# Designing a minibinder against alkylmercury lyase

The target is alkylmercury lyase from Actinomycetota.

Target sequence: MNAPRRDPGVQILHVPDCPLVERLRLLLEECMAEIGTNERVDVLVGDYPSPTLLIDGIDVASGEPIRDGASCRLDLPTRTQILGALTGGREGRRARRAD

Starting binder: SARRKRIYREALRDLEPIHAELEAEEDTAATRRRILRKVRRAVRKAYRKADPDDSEVLESLAAIVHLSERAVRKGELRKALESQIDGLRKLIAR

In silico complex, binder last:
């Protein structure tokens, strides 16, 4: 019996006016273009660790679920981490849905 | 790059004692404002030495100030400085 997946999809969480969010957005767009996906990116503004990229509910930079509260995320996910999370999540979703 | 890592090391070297000072003090609004001034000064020093064409470093330095200012208003400056120090260490290690 498989555990339920966390929220599917791609989300960016950030505090208002975060100076790093545009860099994260551009990197994510480049990675998505490289693998040919048009997945919708939801953007949530609030008191989050900022900026945070979630793919299928997992913080890409840490590999863990998001923690509460605003904090500074200087260590943005790398290109390799983003590509791995995008392909791993997409492959898992495809296998499950194809059944 | 070596220049980018040097900037992050300088910022880290200045921020670590500031964080230690905040840890040692009672967490009052006056203390947070005083510590924020020290954070701003440390970041400005690093910013002046940074390559003006390295937008990644400049944005990272700007984020330290922005998130510290926000954290002061929320009474969360200790957590913010911990996150920034951890982040700088990770960037240096890459």
């Amino acid at each position: 019996m498989n555990a339920p997946r966390r929220d599917p999809g791609v989300q960016i969480l950030h505090v208002p006016d975060c100076p790093l969010v545009e860099r994260l957005r551009l990197l994510l767009e480049e990675c998505m273009a490289e693998i040919g996906t048009n997945e919708r990116v939801d953007v949530l503004v609030g008191d989050y660790p900022s900026p945070t990229l979630l793919i299928d509910g997992i913080d890409v930079a840490s590999g863990e679920p998001i923690r509460d509260g605003a904090s500074c995320r200087l260590d943005l996910p790398t290109r390799t981490q983003i590509l791995g999370a995008l392909t791993g999540g997409r492959e898992g979703r495809r296998a499950r849905r194809a059944d | 790059s070596a220049r980018r890592k040097r900037i992050y090391r300088e910022a880290l070297r200045d921020l670590e004692p500031i964080h230690a000072e905040l840890e040692a003090e009672e967490d009052t609004a006056a203390t947070r404002r005083r510590i924020l001034r020290k954070v701003r000064r440390a970041v400005r020093k690093a910013y002046r030495k940074a390559d003006p064409d390295d937008s990644e470093v400049l944005e990272s330095l700007a984020a330290i100030v922005h998130l510290s200012e926000r954290a002061v208003r929320k009474g969360e400056l200790r957590k913010a400085l911990e996150s920034q120090i951890d982040g700088l260490r990770k960037l240096i290690a890459r």

All structures and changes in binding described here are computed predictions, not laboratory measurements.

## 1. Ser60Pro

With the starting binder as the reference, what does proline do in helix 3?

Prediction: Ser60Pro greatly weakens binding. Ser60 only grazes target Leu20, Arg23 and Leu74, yet the mutant has no reliable bound arrangement. Proline lacks a backbone NH and probably distorts the helix.

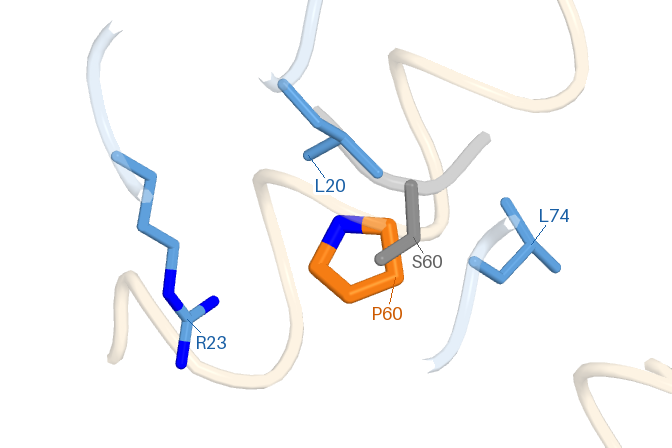
Ser60Pro near target Leu20, Arg23 and Leu74, with the old side chain gray, the new one orange and target residues blue. These views use one predicted model apiece and draw its polar contacts as dashes; the text goes by what most predictions agree on, which may be fewer bonds.

## 2. Ala62Ile/Ala63Tyr/Ser83Tyr

What happens when three small side chains in helices 3 and 4 grow?

Prediction: This mutant binds far more weakly. In the reference, both alanines rest on target Pro19, Ala63 also meets Leu20, and Ser83 lies against Cys72. The mutant cannot be placed with confidence. Crowding is plausible, though no single replacement can be blamed.

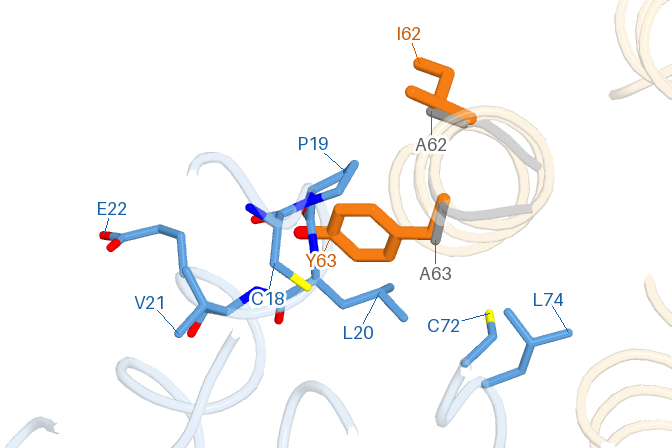
Ala62Ile and Ala63Tyr on the reference pose, near target Pro19, Leu20 and Cys72.

## 3. Ser60Leu/Lys79Leu/Leu88Gln

How does the binder fare with two leucines added and one removed?

Prediction: Binding weakens. Leu60 gains packing on target Leu74, while Leu79 only brushes Ala70. Gln88 keeps Leu88's contact with Leu74, and binder Gln84 joins it. Elsewhere, binder Ala62 leaves target Pro19 and His66 loses its hydrogen bond to the Pro16 backbone. Polar glutamine may be a poor partner for Leu74, but its effect is not isolated.

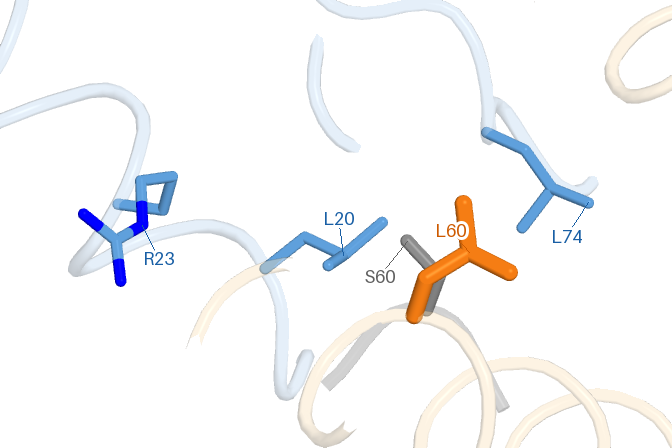
Ser60Leu near target Leu20, Arg23 and Leu74.

## 4. Ser60His/Ala63Ser/Arg78Lys

What follows from two polar replacements in helix 3 and a conservative one in helix 4?

Prediction: Binding is much weaker, with no dependable model of the complex. Binder Arg78 has no lasting contact to lose, so suspicion falls on His60 and Ser63, which may suit the nonpolar surface around target Pro19, Leu20 and Leu74 poorly.

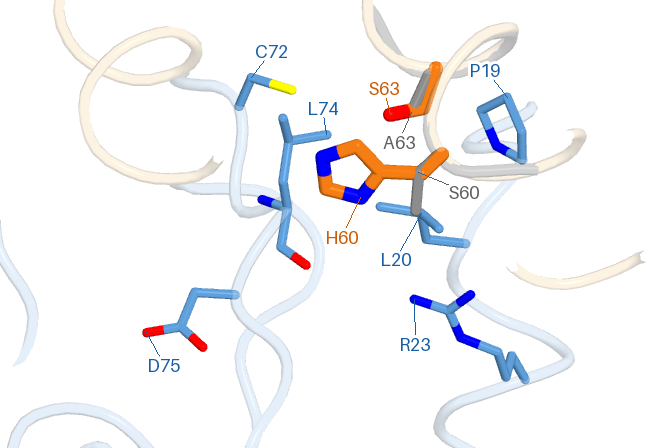
Ser60His and Ala63Ser on the reference pose, near target Pro19, Leu20, Arg23 and Leu74.

## 5. His66Phe

Does it matter which ring sits at position 66 in helix 3?

Prediction: His66Phe strengthens binding and becomes the reference. Histidine hydrogen-bonds to the backbone of target Pro16 and Asp17 and packs on Asp17 and Pro19. Phenylalanine gives up the bonds, keeps the packing and adds Cys18, while binder Ala62 slips off Pro19. Covering this loop with a nonpolar ring appears to be worth more than the hydrogen bonds.

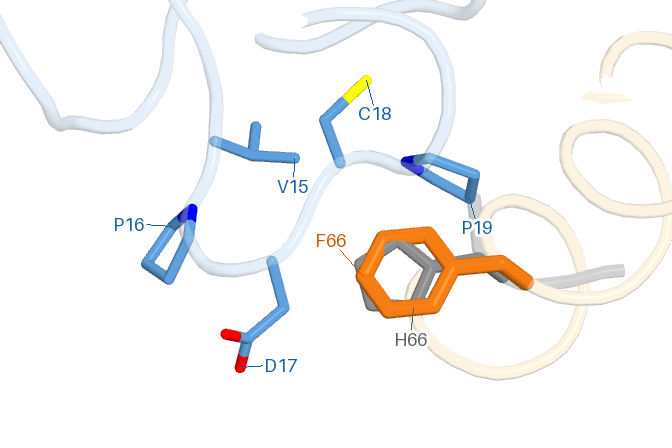
His66Phe beside the target loop from Val15 to Pro19.

## 6. Leu67Glu/Glu76Lys/Gln84Arg

How do three charge changes across helices 3 and 4 affect binding?

Prediction: They weaken it sharply, leaving the binder's position uncertain. In the reference, Leu67 and Gln84 both press on target Cys72, while Glu76 only skims Ala70. Burying charges beside the cysteine is a likely cost.

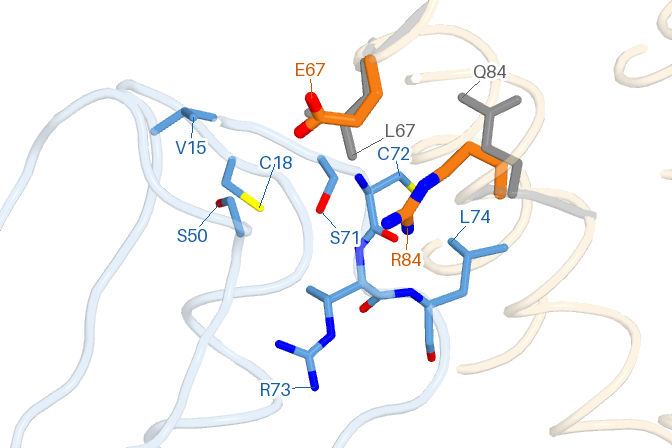
Leu67Glu and Gln84Arg on the reference pose, near target Val15, Cys72 and Leu74.

## 7. Leu91Tyr

What does tyrosine do near the end of helix 4?

Prediction: Leu91Tyr binds much more weakly. Leu91 sits against target Leu74 and Asp75, whereas the mutant finds no convincing fit. The rigid ring may be too large for this spot.

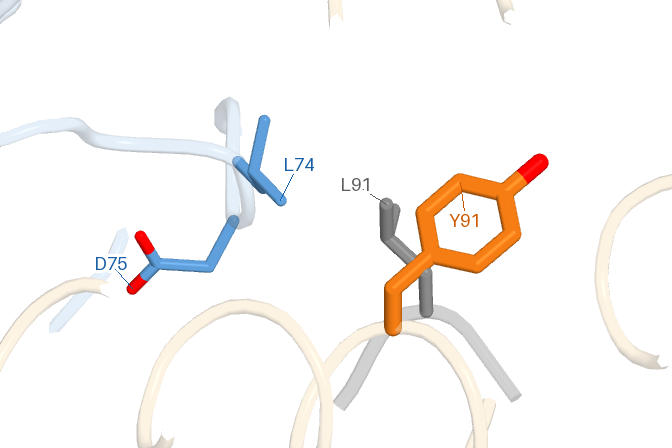
Leu91Tyr near target Leu74 and Asp75.

## 8. Ala11Leu/Lys79Arg/Gln84Arg

What about a leucine in helix 1 together with two arginines in helix 4?

Prediction: Binding drops steeply, and no trustworthy complex emerges. In the reference, Ala11 makes no steady contact, Lys79 grazes target Asp68 to Ala70, and Gln84 packs on Cys72. Arg84 also appears in mutant 6, which makes it a suspect without proving the case.

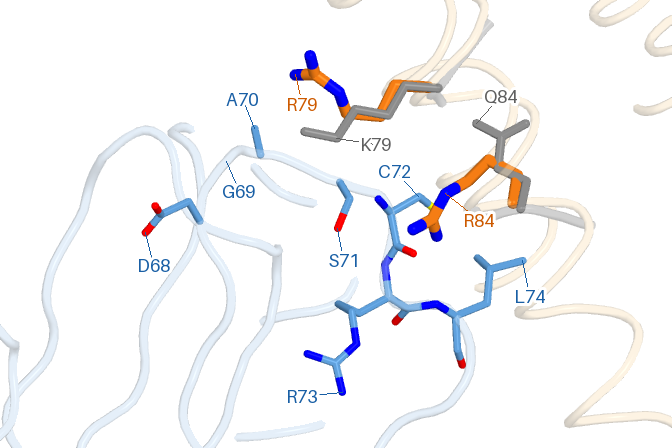
Lys79Arg and Gln84Arg on the reference pose, near target Asp68 to Leu74.

## 9. Leu91Phe

How does a ring without a hydroxyl fare at position 91?

Prediction: Leu91Phe also weakens binding greatly. Leucine's contacts with target Leu74 and Asp75 disappear, and phenylalanine forms no stable ones of its own. With both rings faring badly, shape seems a likelier problem than polarity.

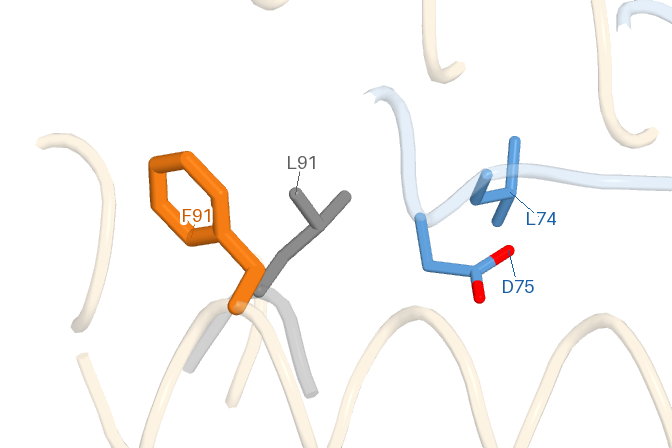
Leu91Phe near target Leu74 and Asp75.

## 10. Leu88Trp

One turn earlier in helix 4, what does tryptophan do?

Prediction: The mutant binds far more weakly. Leu88 packs on target Leu74, but with Trp88 the binding mode is unresolved. The large indole probably cannot fit among the binder side chains surrounding Leu74.

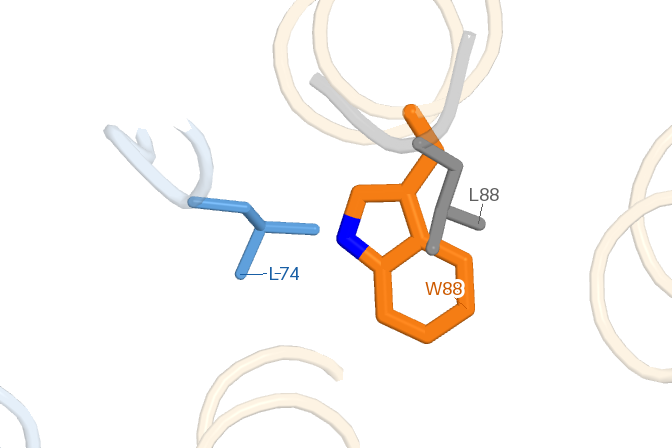
Leu88Trp near target Leu74.

## 11. Ser60Tyr/Ala62Trp/Ser83Asn

What comes of two aromatics in helix 3 and an amide in helix 4?

Prediction: Binding weakens markedly. Tyr60 trades serine's hydrogen bond to target Arg23 for packing on Leu20 and Leu74, and Trp62 settles on Pro19. Asn83, however, loses serine's packing and backbone hydrogen bond at target Cys72. Binder Glu56 also loses its backbone hydrogen bond with target Arg23, and Arg94 leaves Thr78. The new packing apparently cannot offset these losses.

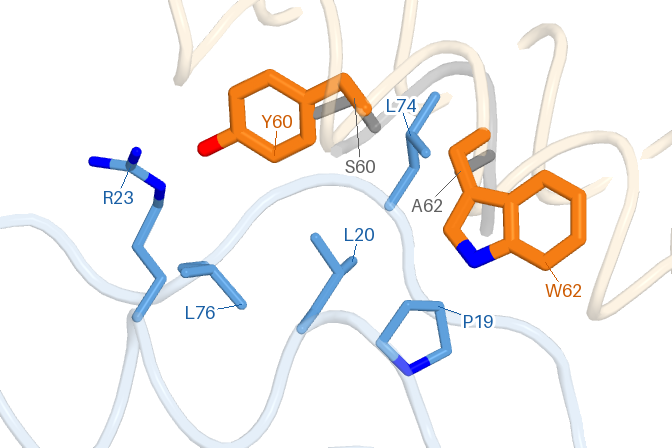
Ser60Tyr and Ala62Trp near target Pro19, Leu20, Arg23 and Leu74.

## 12. Glu56Arg/Leu88Phe/Leu91Ala

What if a charge reversal in helix 3 accompanies two resized residues in helix 4?

Prediction: Binding is far weaker, and the model settles on no clear complex. Arg56 puts positive charge where glutamate meets target Arg23, while the other replacements remove two leucines that contact Leu74. Repulsion and disturbed packing could both contribute.

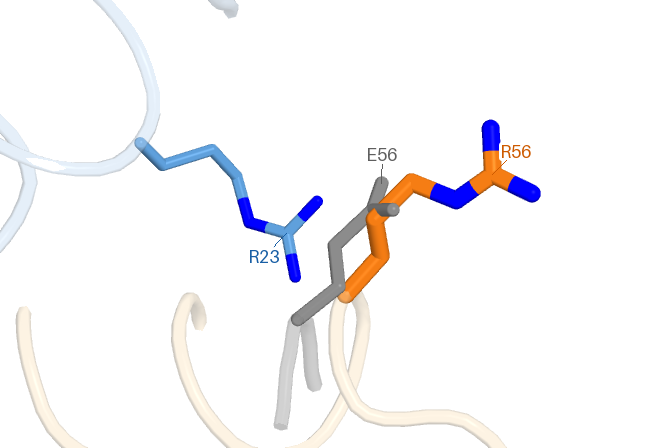
Glu56Arg near target Arg23.

## 13. Leu67Met

What does an unbranched side chain do at position 67 in helix 3?

Prediction: Leu67Met binds more tightly and is the new reference. Leucine packs on target Cys72, and methionine reaches both Cys72 and Ser71. Its longer, flexible chain seems to follow this loop more closely.

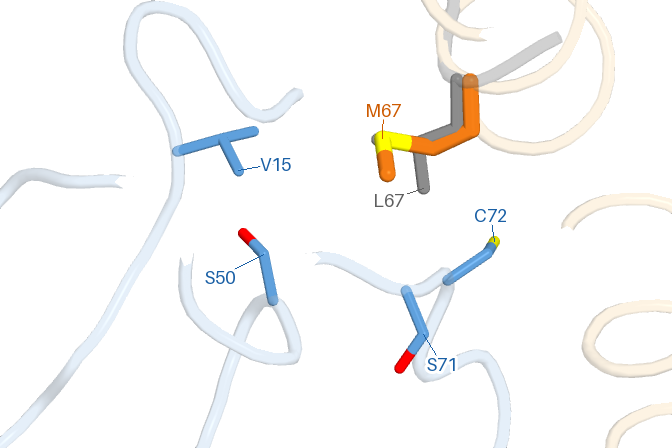
Leu67Met near target Val15, Ser50, Ser71 and Cys72.

## 14. Lys79Asn/Ser83Glu/Arg94Gln

How does the binder respond when helix 4 and the tail become more negative?

Prediction: Binding weakens severely, with no credible placement. In the reference, Lys79 brushes target Gly69 and Ala70, Ser83 hydrogen-bonds to the Cys72 backbone, and Arg94 bonds to the Leu76 backbone and touches Thr78. Losing those bonds may matter, as may adding negative charge near target Asp68 and Asp75.

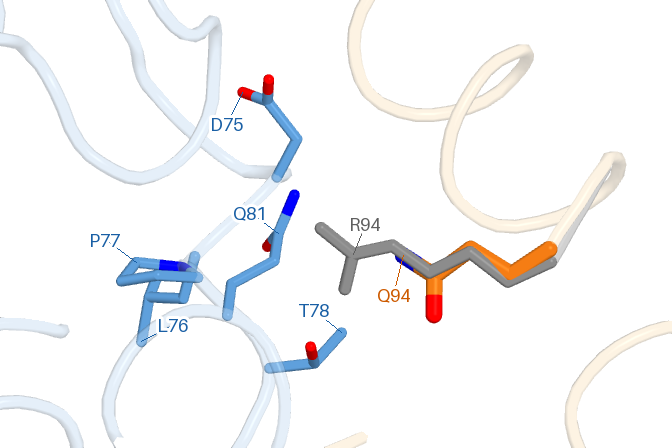
Arg94Gln on the reference pose, near target Asp75, Leu76 and Thr78.

## 15. Ser60Ile/Lys79Arg/Gln84Ile

What do two isoleucines and an arginine do across helices 3 and 4?

Prediction: They strengthen binding, and all three enter the reference. Ile60 exchanges serine's hydrogen bond to target Arg23 for packing on Leu74, and Ile84 keeps the Cys72 contact with a nonpolar side chain. Arg79 goes beyond lysine's light touch, packing on target Gly69 and hydrogen-bonding to the Asp68 and Ala70 backbone. Target Arg23 gains a hydrogen bond from binder Ser55 and a salt bridge from Glu56, in place of Glu56's backbone bond.

The credit cannot be divided, but Arg79's presence here suggests that it was not the main problem in mutant 8.

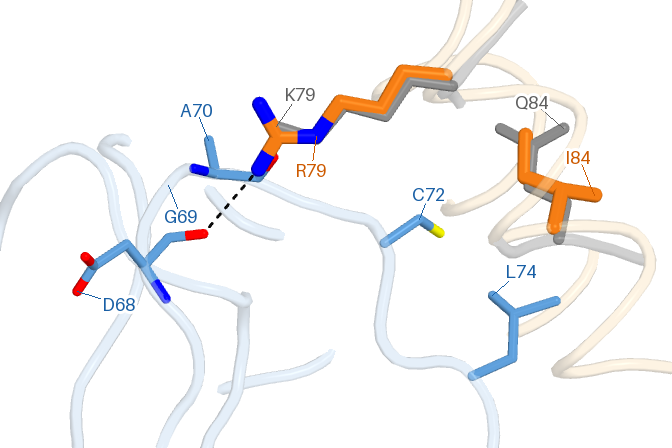
Lys79Arg and Gln84Ile near target Asp68, Gly69, Ala70 and Cys72.

## 16. Ile85Leu

Does moving a side-chain branch matter at position 85 in helix 4?

Prediction: Binding is essentially unchanged, so the reference stays. Neither residue has a persistent target contact. Binder Glu56 loses its salt bridge to target Arg23 at no evident cost.

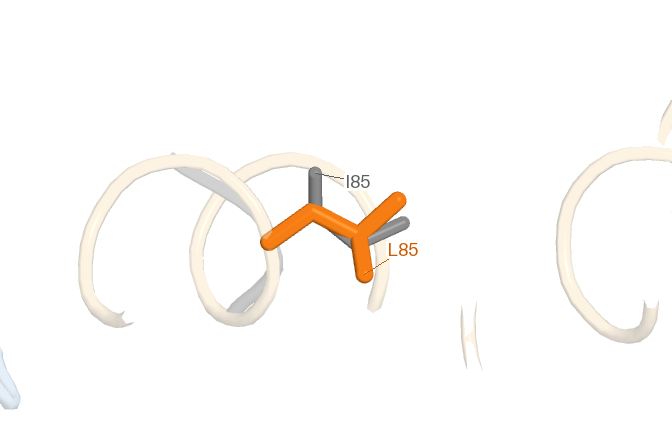
Ile85Leu, with no target residue close enough to draw.

## 17. Met67Ile

How does isoleucine compare with methionine at position 67?

Prediction: Met67Ile binds more weakly. Like leucine, isoleucine contacts target Cys72 but misses Ser71. Binder Arg79 also loses its Gly69 packing and Ala70 hydrogen bond, and the Glu56 salt bridge goes. This supports the idea that reach matters here.

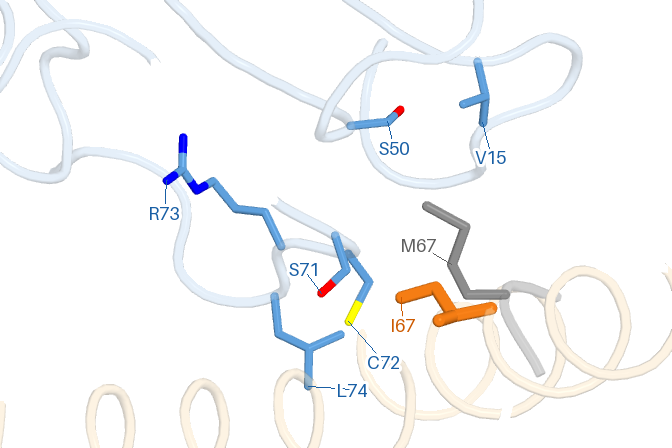
Met67Ile near target Val15, Ser71, Cys72 and Leu74.

## 18. Ala62Met

What does a longer side chain do at position 62 in helix 3?

Prediction: Binding stays about level, and Ala62 is kept. Alanine only grazes target Pro19, and methionine finds no steady partner. The Glu56 salt bridge is again absent.

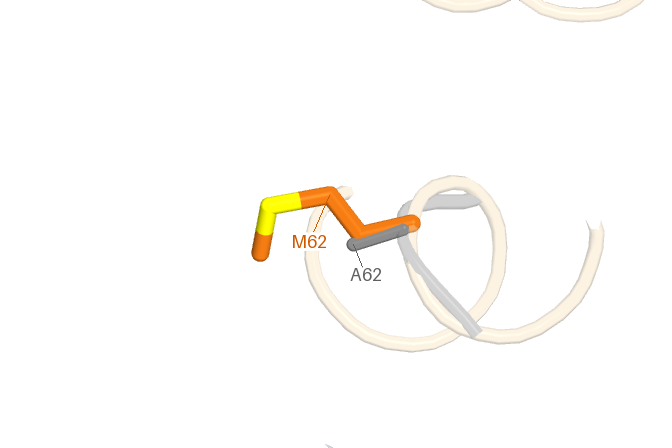
Ala62Met, with no target residue close enough to draw.

## 19. Ala62Leu

And what does leucine do there?

Prediction: Ala62Leu makes no appreciable difference to binding and is not adopted. Leucine brushes target Pro19 much as alanine does, suggesting a tolerant rim position. The Glu56 salt bridge disappears once more, so it seems dispensable.

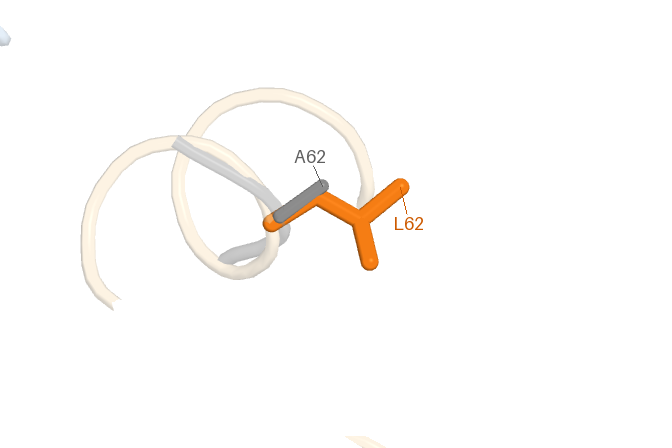
Ala62Leu, with no target residue close enough to draw.

## What the predictions favor

The best design is mutant 15, which carries Ser60Ile/His66Phe/Leu67Met/Lys79Arg/Gln84Ile. It has a confidently modelled interface and is predicted to bind far more tightly than the starting binder.

Final binder: SARRKRIYREALRDLEPIHAELEAEEDTAATRRRILRKVRRAVRKAYRKADPDDSEVLEILAAIVFMSERAVRKGELRRALESIIDGLRKLIAR

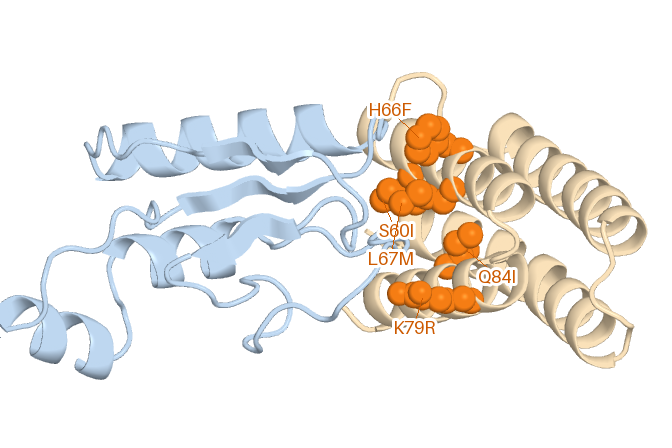
The final complex, with the target pale blue, the binder pale orange and side chains that differ from the start as orange spheres.

The predictions favor a closely fitted nonpolar center on helices 3 and 4. Binder Ile60, Ile64, Leu88 and Leu91 surround target Leu74, Met67 and Ile84 cover Cys72, and small Ala63 meets Leu20. Single replacements give the clearest evidence: phenylalanine at 66 against the target's Val15 to Pro19 loop, methionine at 67, and leucine over the aromatics tested at 88 and 91.

Polar contacts complete the interface, though none is tested alone. Binder Glu59, Arg70 and Lys90 form salt bridges with target Arg23, Asp47 and Asp75, respectively, while Arg79, Ser83 and Arg94 hydrogen-bond to the target's backbone. Positions 62 and 85 tolerate the aliphatic or methionine replacements tried singly.

The predictions argue against proline at 60 and rings at 88 or 91. Less certainly, since the evidence comes from combined replacements, they disfavor charges at 67 or 84, replacing Ala63 and enlarging Ser83.